# Binding an MD-2-related protein at its strand edge and hydrophobic patch

A phenylalanine in a proline-flanked loop marks this site on an MD-2-related lipid-recognition domain-containing protein from the gambiae species complex. Our binder is a 66-residue minibinder.

Target sequence: MKPYRIWIVLALYTSWIESVPALDMKLIPVIDHKELQSDGRFLNATLVEVGDHLWNRTYLVHFEALRDIKEFKAFFSYSVRVFDGAVQKVLLSRWVDGCELYRKPPTDRMVRLFYDPVMKYSRISCCPYKPGVSIMVNVTPSDFPMPSFLPESEFLVEVRAYTRARADLFFETRWYGRLVRMFNVNKNI

Starting binder: MDDENEDFDFFFEDGKLFFYFSDGTIEILDLDKTPPDVAVEFLRRKLGFPDFDLKSYYEFVDFFEN

Co-folded model of the target and the binder:
Amino acid sequence: MKPYRIWIVLALYTSWIESVPALDMKLIPVIDHKELQSDGRFLNATLVEVGDHLWNRTYLVHFEALRDIKEFKAFFSYSVRVFDGAVQKVLLSRWVDGCELYRKPPTDRMVRLFYDPVMKYSRISCCPYKPGVSIMVNVTPSDFPMPSFLPESEFLVEVRAYTRARADLFFETRWYGRLVRMFNVNKNI
Amino acid sequence: MDDENEDFDFFFEDGKLFFYFSDGTIEILDLDKTPPDVAVEFLRRKLGFPDFDLKSYYEFVDFFEN
Repeated sequence: MKPYRIWIVLALYTSWIESVPALDMKLIPVIDHKELQSDGRFLNATLVEVGDHLWNRTYLVHFEALRDIKEFKAFFSYSVRVFDGAVQKVLLSRWVDGCELYRKPPTDRMVRLFYDPVMKYSRISCCPYKPGVSIMVNVTPSDFPMPSFLPESEFLVEVRAYTRARADLFFETRWYGRLVRMFNVNKNI
Repeated sequence: MDDENEDFDFFFEDGKLFFYFSDGTIEILDLDKTPPDVAVEFLRRKLGFPDFDLKSYYEFVDFFEN
């Protein structure tokens, strides 16, 4: 008997296992709480939430420059609660040049998880920003390709934006949430 | 000491995972030269991911190498 018949049976079995809804699980960030603070000398920041459910919500952050913003630096961090919630561990922290992000994407794979979806769906112009210039940042957590090796855990994302030379903090935001494993029911056929 | 409680940043380069700690210590996990079962135990402890298993490890490696 030729061995390809065994391989056909194994391939069919593997295909059926891969079609089981439990094998089509996705980590969805669910936002529980968010804090935005802006310095009214530099910009206005407002948030609008759109969507029917917590797991498919879109957050639109509108920024309007109130003075010249030629360059800025941002400190980004992503933390999780581990060891049964006893410890908050920083998995990623980076200083980024906010203006250079428009010109070239970062090379760090963890930073790219957040960068690519945000840049794709946002309306962001390049620095410098003149007074009255507006941008819109689209945060749709369900579109983030969260790696499956991450745990279901509470998380904190912090972003703090500073003027050039890091002299003045003019915007900060903190986003508290949970990673939840959910079935992709739209693929369950 | 229990290094599961240490703050660190990590990044991947050239088949190696670098852990930078706030005290200036650097730990390196060479994914190409470390047996998978050893790497799984190391990463489970270091990252604090109690359900991190061999499947998680191969997904982790694939993520950083691609």

All structures and binding effects here are computed, and none is measured.

That phenylalanine is the target's Phe149, which forms a hydrophobic patch with Met110, Leu113 and Pro147. The binder's second helix lies against this patch, while its first strand meets the target strand around Lys89 and Ser93. Each variant is built on the current lead, the best design so far, and compared with it.

## The second helix and the strand edge

Binding with D9T, K46W and F63W is predicted to worsen, and the variant has no reliable pose. In the starting binder, Asp9 hydrogen-bonds to target Ser93, Lys46 makes a backbone hydrogen bond to target Lys89, and Phe63 covers the patch. Tryptophan may be too bulky, but no replacement is tested alone.

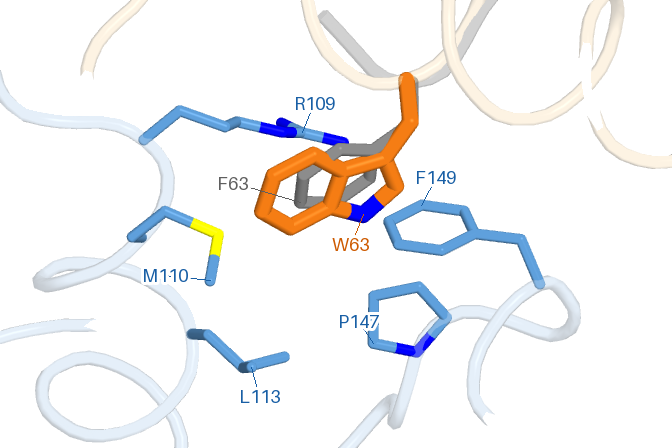
F63W beside target Arg109, Met110, Leu113, Pro147 and Phe149, with the old side chain gray, the new one orange and target residues blue. In every panel, a dashed line is a polar contact in that particular model; the text follows the consensus of the predictions, so the two can differ.

The predicted consequence of F10L, F63L and F64Y is strengthened binding, and all three enter the current lead. The pose shifts. Binder Leu10 trades the old backbone bond to target Arg94 for backbone pairing with Val90 and packing on Leu91. Binder Phe8 also pairs with Val90, while Asp9 leaves Ser93.

On the binder helix, Leu63 still covers the hydrophobic patch. Tyr64 keeps its contact with target Met110 and adds a hydrogen bond to the Leu91 backbone, a plausible use for its new hydroxyl. The credit belongs to the set.

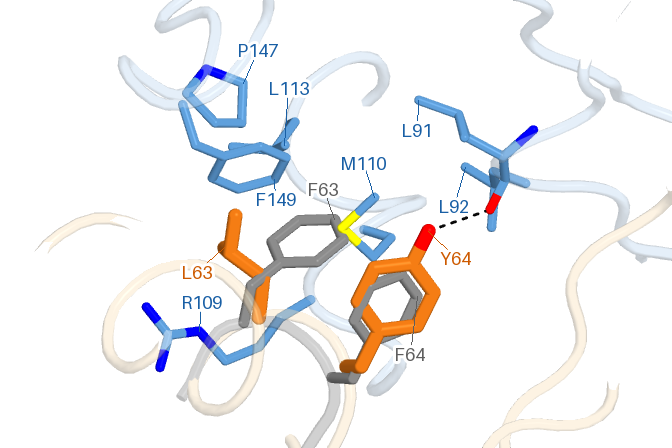
F63L and F64Y near target Leu91, Met110, Leu113 and Phe149, with the old binder overlaid on the new pose.

My guess, from the modelling, is that K46I leaves binding unchanged, so it is not kept. The backbone bond from binder position 46 to target Lys89 fades to a glancing contact, while binder Phe8 gains pairing with Gln88 and packing on Leu91. These changes may offset each other.

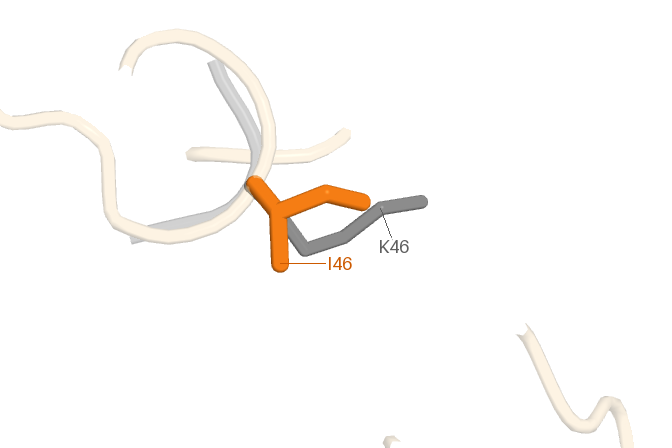
K46I, with no target residue near enough to draw.

## The patch and its rim

Binding with L63K and N66D is predicted to worsen sharply, with no dependable pose. Binder Asn66 rests against target Arg109, where an acid might seem welcome. Leu63, however, lies among nonpolar side chains, and the cost of burying a lysine there is the likelier problem.

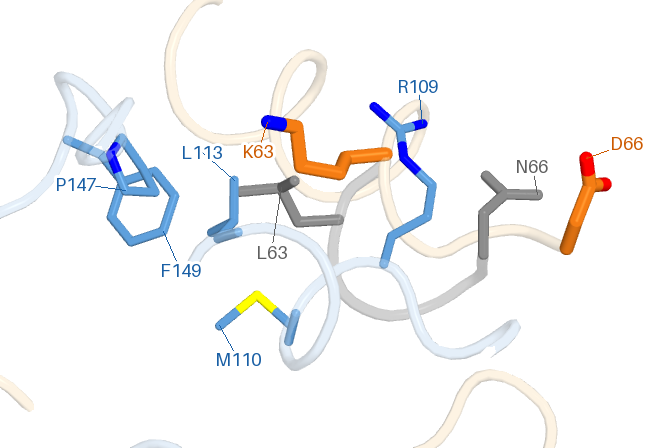
L63K and N66D overlaid on the earlier pose, near target Arg109, Met110, Leu113 and Phe149.

The computed consequence of L47E and F49Y is greatly weakened binding, and the placement becomes uncertain. In the current lead, binder Leu47 makes a backbone bond to target Lys89, and Phe49 nestles against Val80, Leu150 and Pro151. Both replacements add polarity, which may be costly beside this greasy rim.

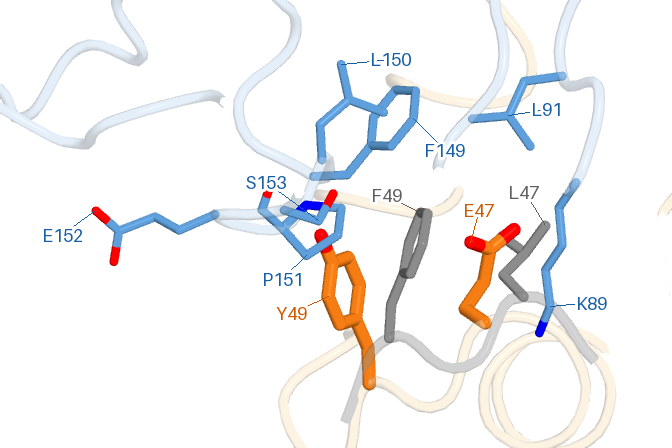
F49Y and L47E overlaid on the earlier pose, near target Lys89, Leu91, Leu150 and Pro151.

I expect from the prediction that D9E, F49M and L63R weaken binding severely, as the model finds no convincing pose. The variant lengthens the acid lying on target Val90, removes the ring at the rim and again puts a charge into the patch. Both charged replacements at binder position 63 are confounded, but they suggest the same preference for a nonpolar residue.

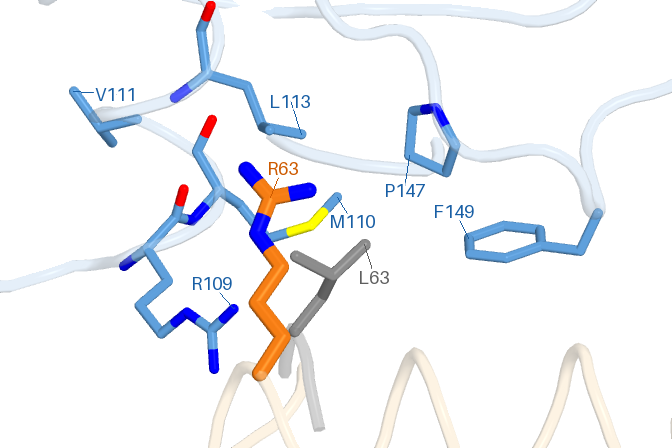
L63R overlaid on the earlier pose, among target Arg109, Met110, Leu113, Pro147 and Phe149.

## The entry loop and first strand

Binding with D7S and M60 in place of Phe60 (F60M) is predicted to improve greatly, and both are carried forward. Binder Ser7 keeps the hydrogen bond to the target's Gln88 backbone, Met60 still lies on Phe149, and binder Phe8 gains backbone pairing with Gln88. A small neutral serine may let the strands close up, or a flexible methionine may fit the ring better.

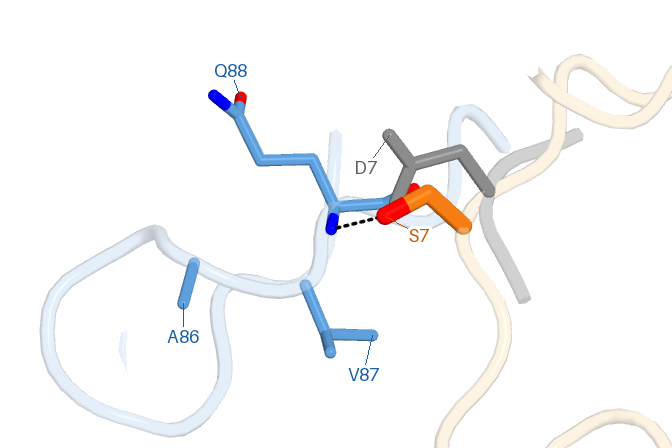
D7S beside target Ala86, Val87 and Gln88.

The modelled consequence of E13R is strengthened binding, so it joins the current lead. Neither side chain touches the target steadily. Binder Asn66 gains a backbone bond with target Arg109, but the contacts do not explain how this charge reversal helps.

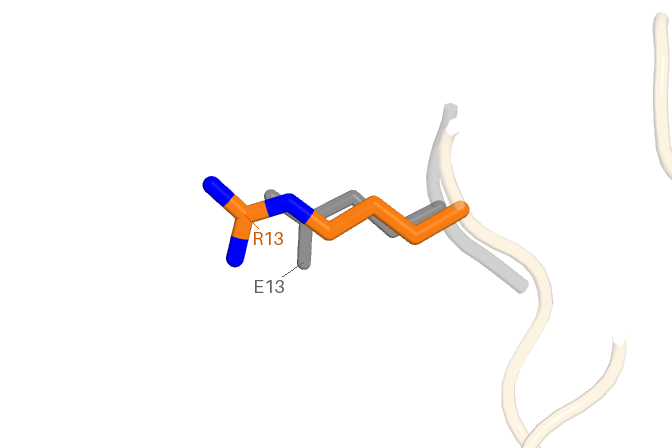
E13R, with no target residue within drawing range.

My reading is that E6M, L10V and M60I greatly weaken predicted binding, leaving no trustworthy pose. Binder Glu6 only brushes the target, whereas Leu10 packs against target Leu91 and Met60 against Phe149. Valine and isoleucine branch close to the backbone and may lack the reach or flexibility for those contacts.

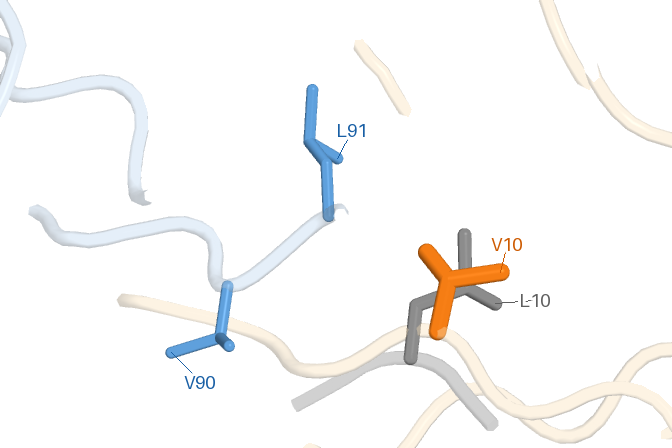
L10V overlaid on the earlier pose, beside target Val90 and Leu91.

Binding with N5D, S7D and M60F is predicted to worsen greatly. Each position keeps its partner on the target: Phe83, Gln88 and Phe149, respectively. The losses appear elsewhere, as binder Phe8 leaves Leu91, Tyr64 leaves Leu92, and Asn66 loses its backbone bond with Arg109. Undoing D7S and F60M supports the value of that pair, although N5D may also contribute.

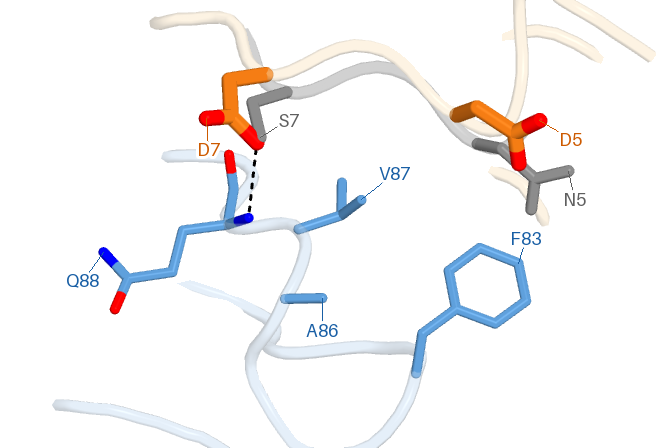
S7D and N5D near target Phe83, Ala86, Val87 and Gln88.

The predicted consequence of E6L, D9T and F11K is stronger binding, and this variant becomes the current lead. Binder Leu6 only grazes target Val87, and Thr9 keeps the contact with Val90. Where Phe11 hardly reached target Ser93, Lys11 hydrogen-bonds to its backbone and side chain.

Those bonds may outweigh the like charge of nearby target Arg94 and the loss of packing from binder Leu63 to Phe149 and Tyr64 to Leu92. Notice that D9T also appeared in the first variant: an outcome for a group says little about one member.

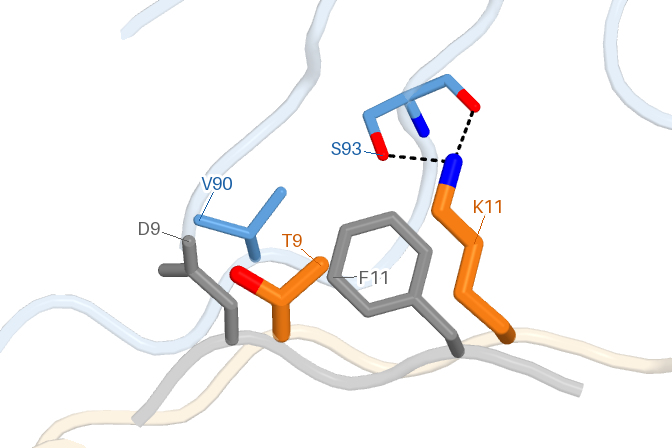
D9T and F11K beside target Val90 and Ser93.

My guess, following the calculation, is that S7F and F49V weaken binding drastically, with the pose left in doubt. Binder Ser7 fits against target Gln88, where a ring might crowd the strands. Valine may also be too short to replace binder Phe49 against target Pro151.

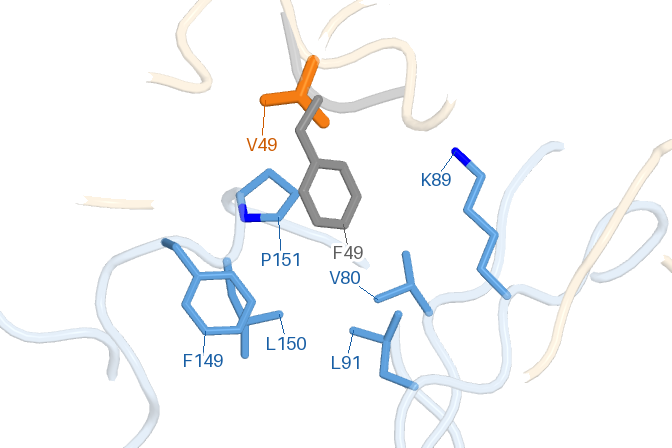
F49V overlaid on the earlier pose, near target Val80, Leu150 and Pro151.

Binding with E4D, S7W and F8G is predicted to worsen steeply, again without a credible pose. Binder Glu4 is peripheral, but Phe8 pairs with target Gln88 and Val90 and packs against Lys89 and Leu91. Glycine removes that packing surface and probably loosens the strand, while tryptophan adds bulk next door.

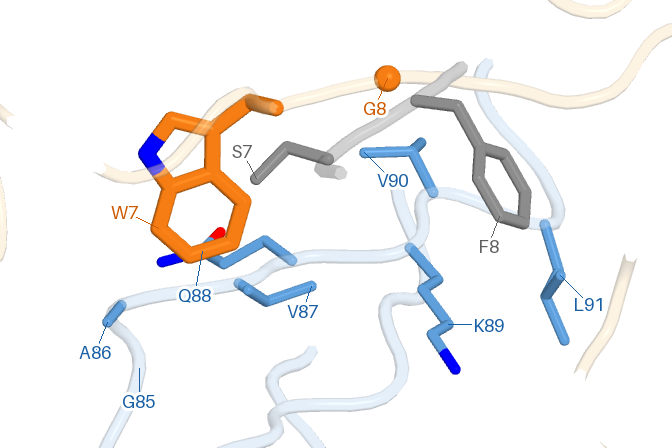
S7W and F8G overlaid on the earlier pose, along target Gln88, Lys89, Val90 and Leu91.

## The periphery

The computed consequence of N5G is preserved binding, and the current lead stays. Binder Asn5 only skims target Phe83 and Val87, so its side chain probably contributes little. Glycine still brushes Val87, and binder Leu63 loses its contact with Arg109 at no evident cost.

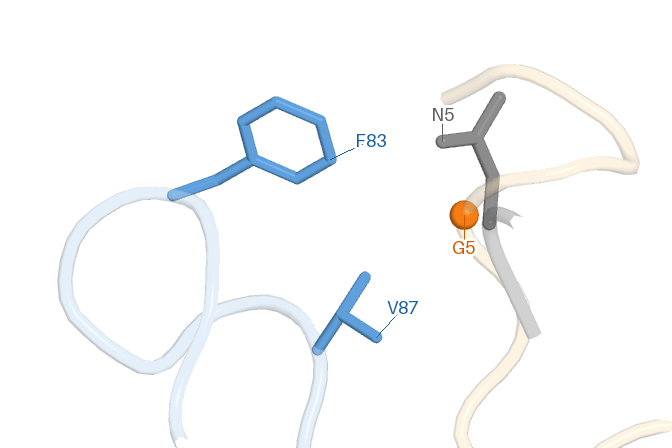
N5G near target Phe83 and Val87.

I take from the model that F42R leaves binding about the same, and it is not adopted. Neither residue at this position in the binder's first helix makes lasting contact with the target, which may explain the tolerance.

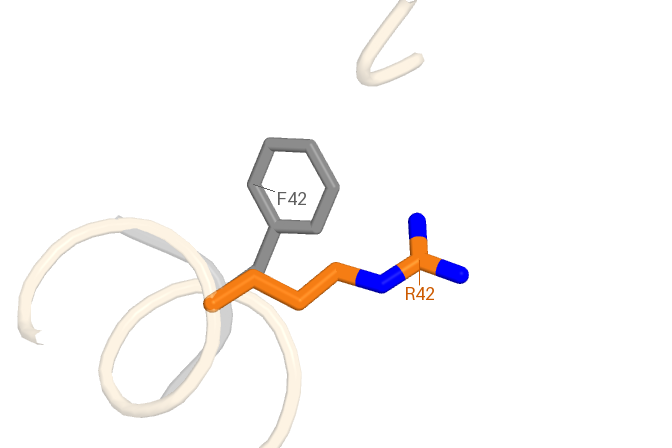
F42R with the old binder overlaid on the new pose and no target residue close enough to show.

Binding with F42R, K46I and K55A is predicted to hold, and the current lead is retained. None of these binder positions steadily touches the target before or after, consistent with the neutral results for F42R and K46I alone.

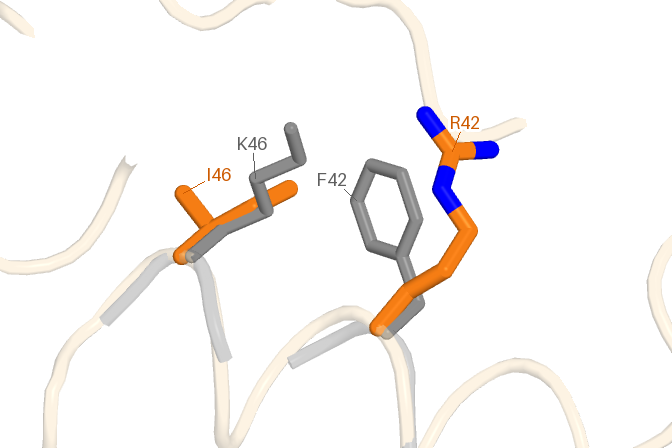
K46I and F42R, with no target residue near enough to include.

The modelled consequence of L17F and V38E is strengthened binding, and both are kept. They sit in the binder's second strand and first helix, without stable target contacts in either form. An effect on the binder's own fold is possible, but the contacts offer no explanation.

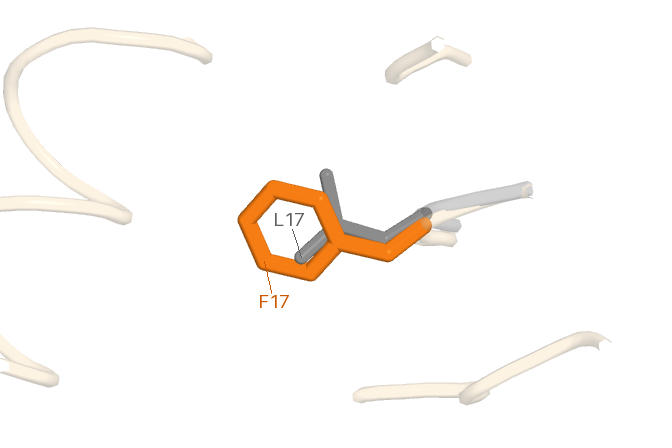
L17F with the old binder overlaid on the new pose and no target residue in drawing range.

## The whole interface

This last variant is the best overall, with a confidently modelled interface and far better predicted binding than the start. It carries E6L, D7S, D9T, F10L, F11K, E13R, L17F, V38E, F60M, F63L and F64Y.

Final binder: MDDENLSFTLKFRDGKFFFYFSDGTIEILDLDKTPPDEAVEFLRRKLGFPDFDLKSYYEMVDLYEN

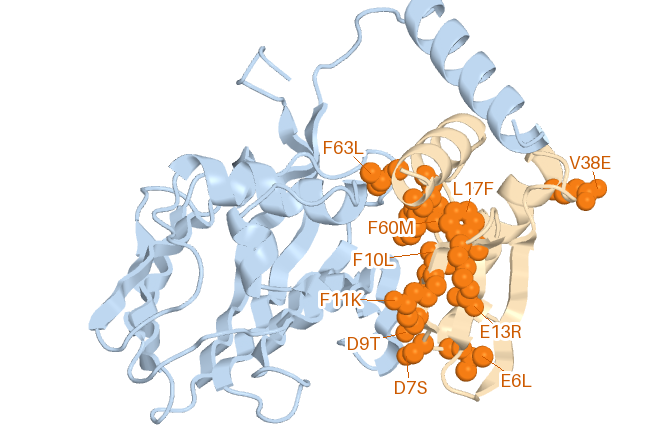
The final complex, with the target pale blue, the binder pale orange and side chains that differ from the start as orange spheres.

Along the target strand, the predictions favor backbone pairing with Gln88 and Val90, supported by hydrophobic binder residues Phe8 and Leu10 against Leu91. They favor a small polar residue at binder position 7 and a hydrogen-bonding one at 11, facing target Ser93.

At the patch, they favor nonpolar binder side chains: Leu63 on Met110, Leu113 and Pro147, flexible Met60 on Phe149, and Phe49 on Leu150 and Pro151. Binder Tyr64 links the patch to the strand. Acids suit the margins, where binder Asp62 and Glu65 form salt bridges with target Arg109 and Arg5, and binder Tyr58 and Val61 add packing on the target's N-terminal helix.

The changes to avoid, all inferred from combined replacements, are charge at binder position 63, bulky rings at 7, glycine at 8, and giving up the phenylalanine at 49.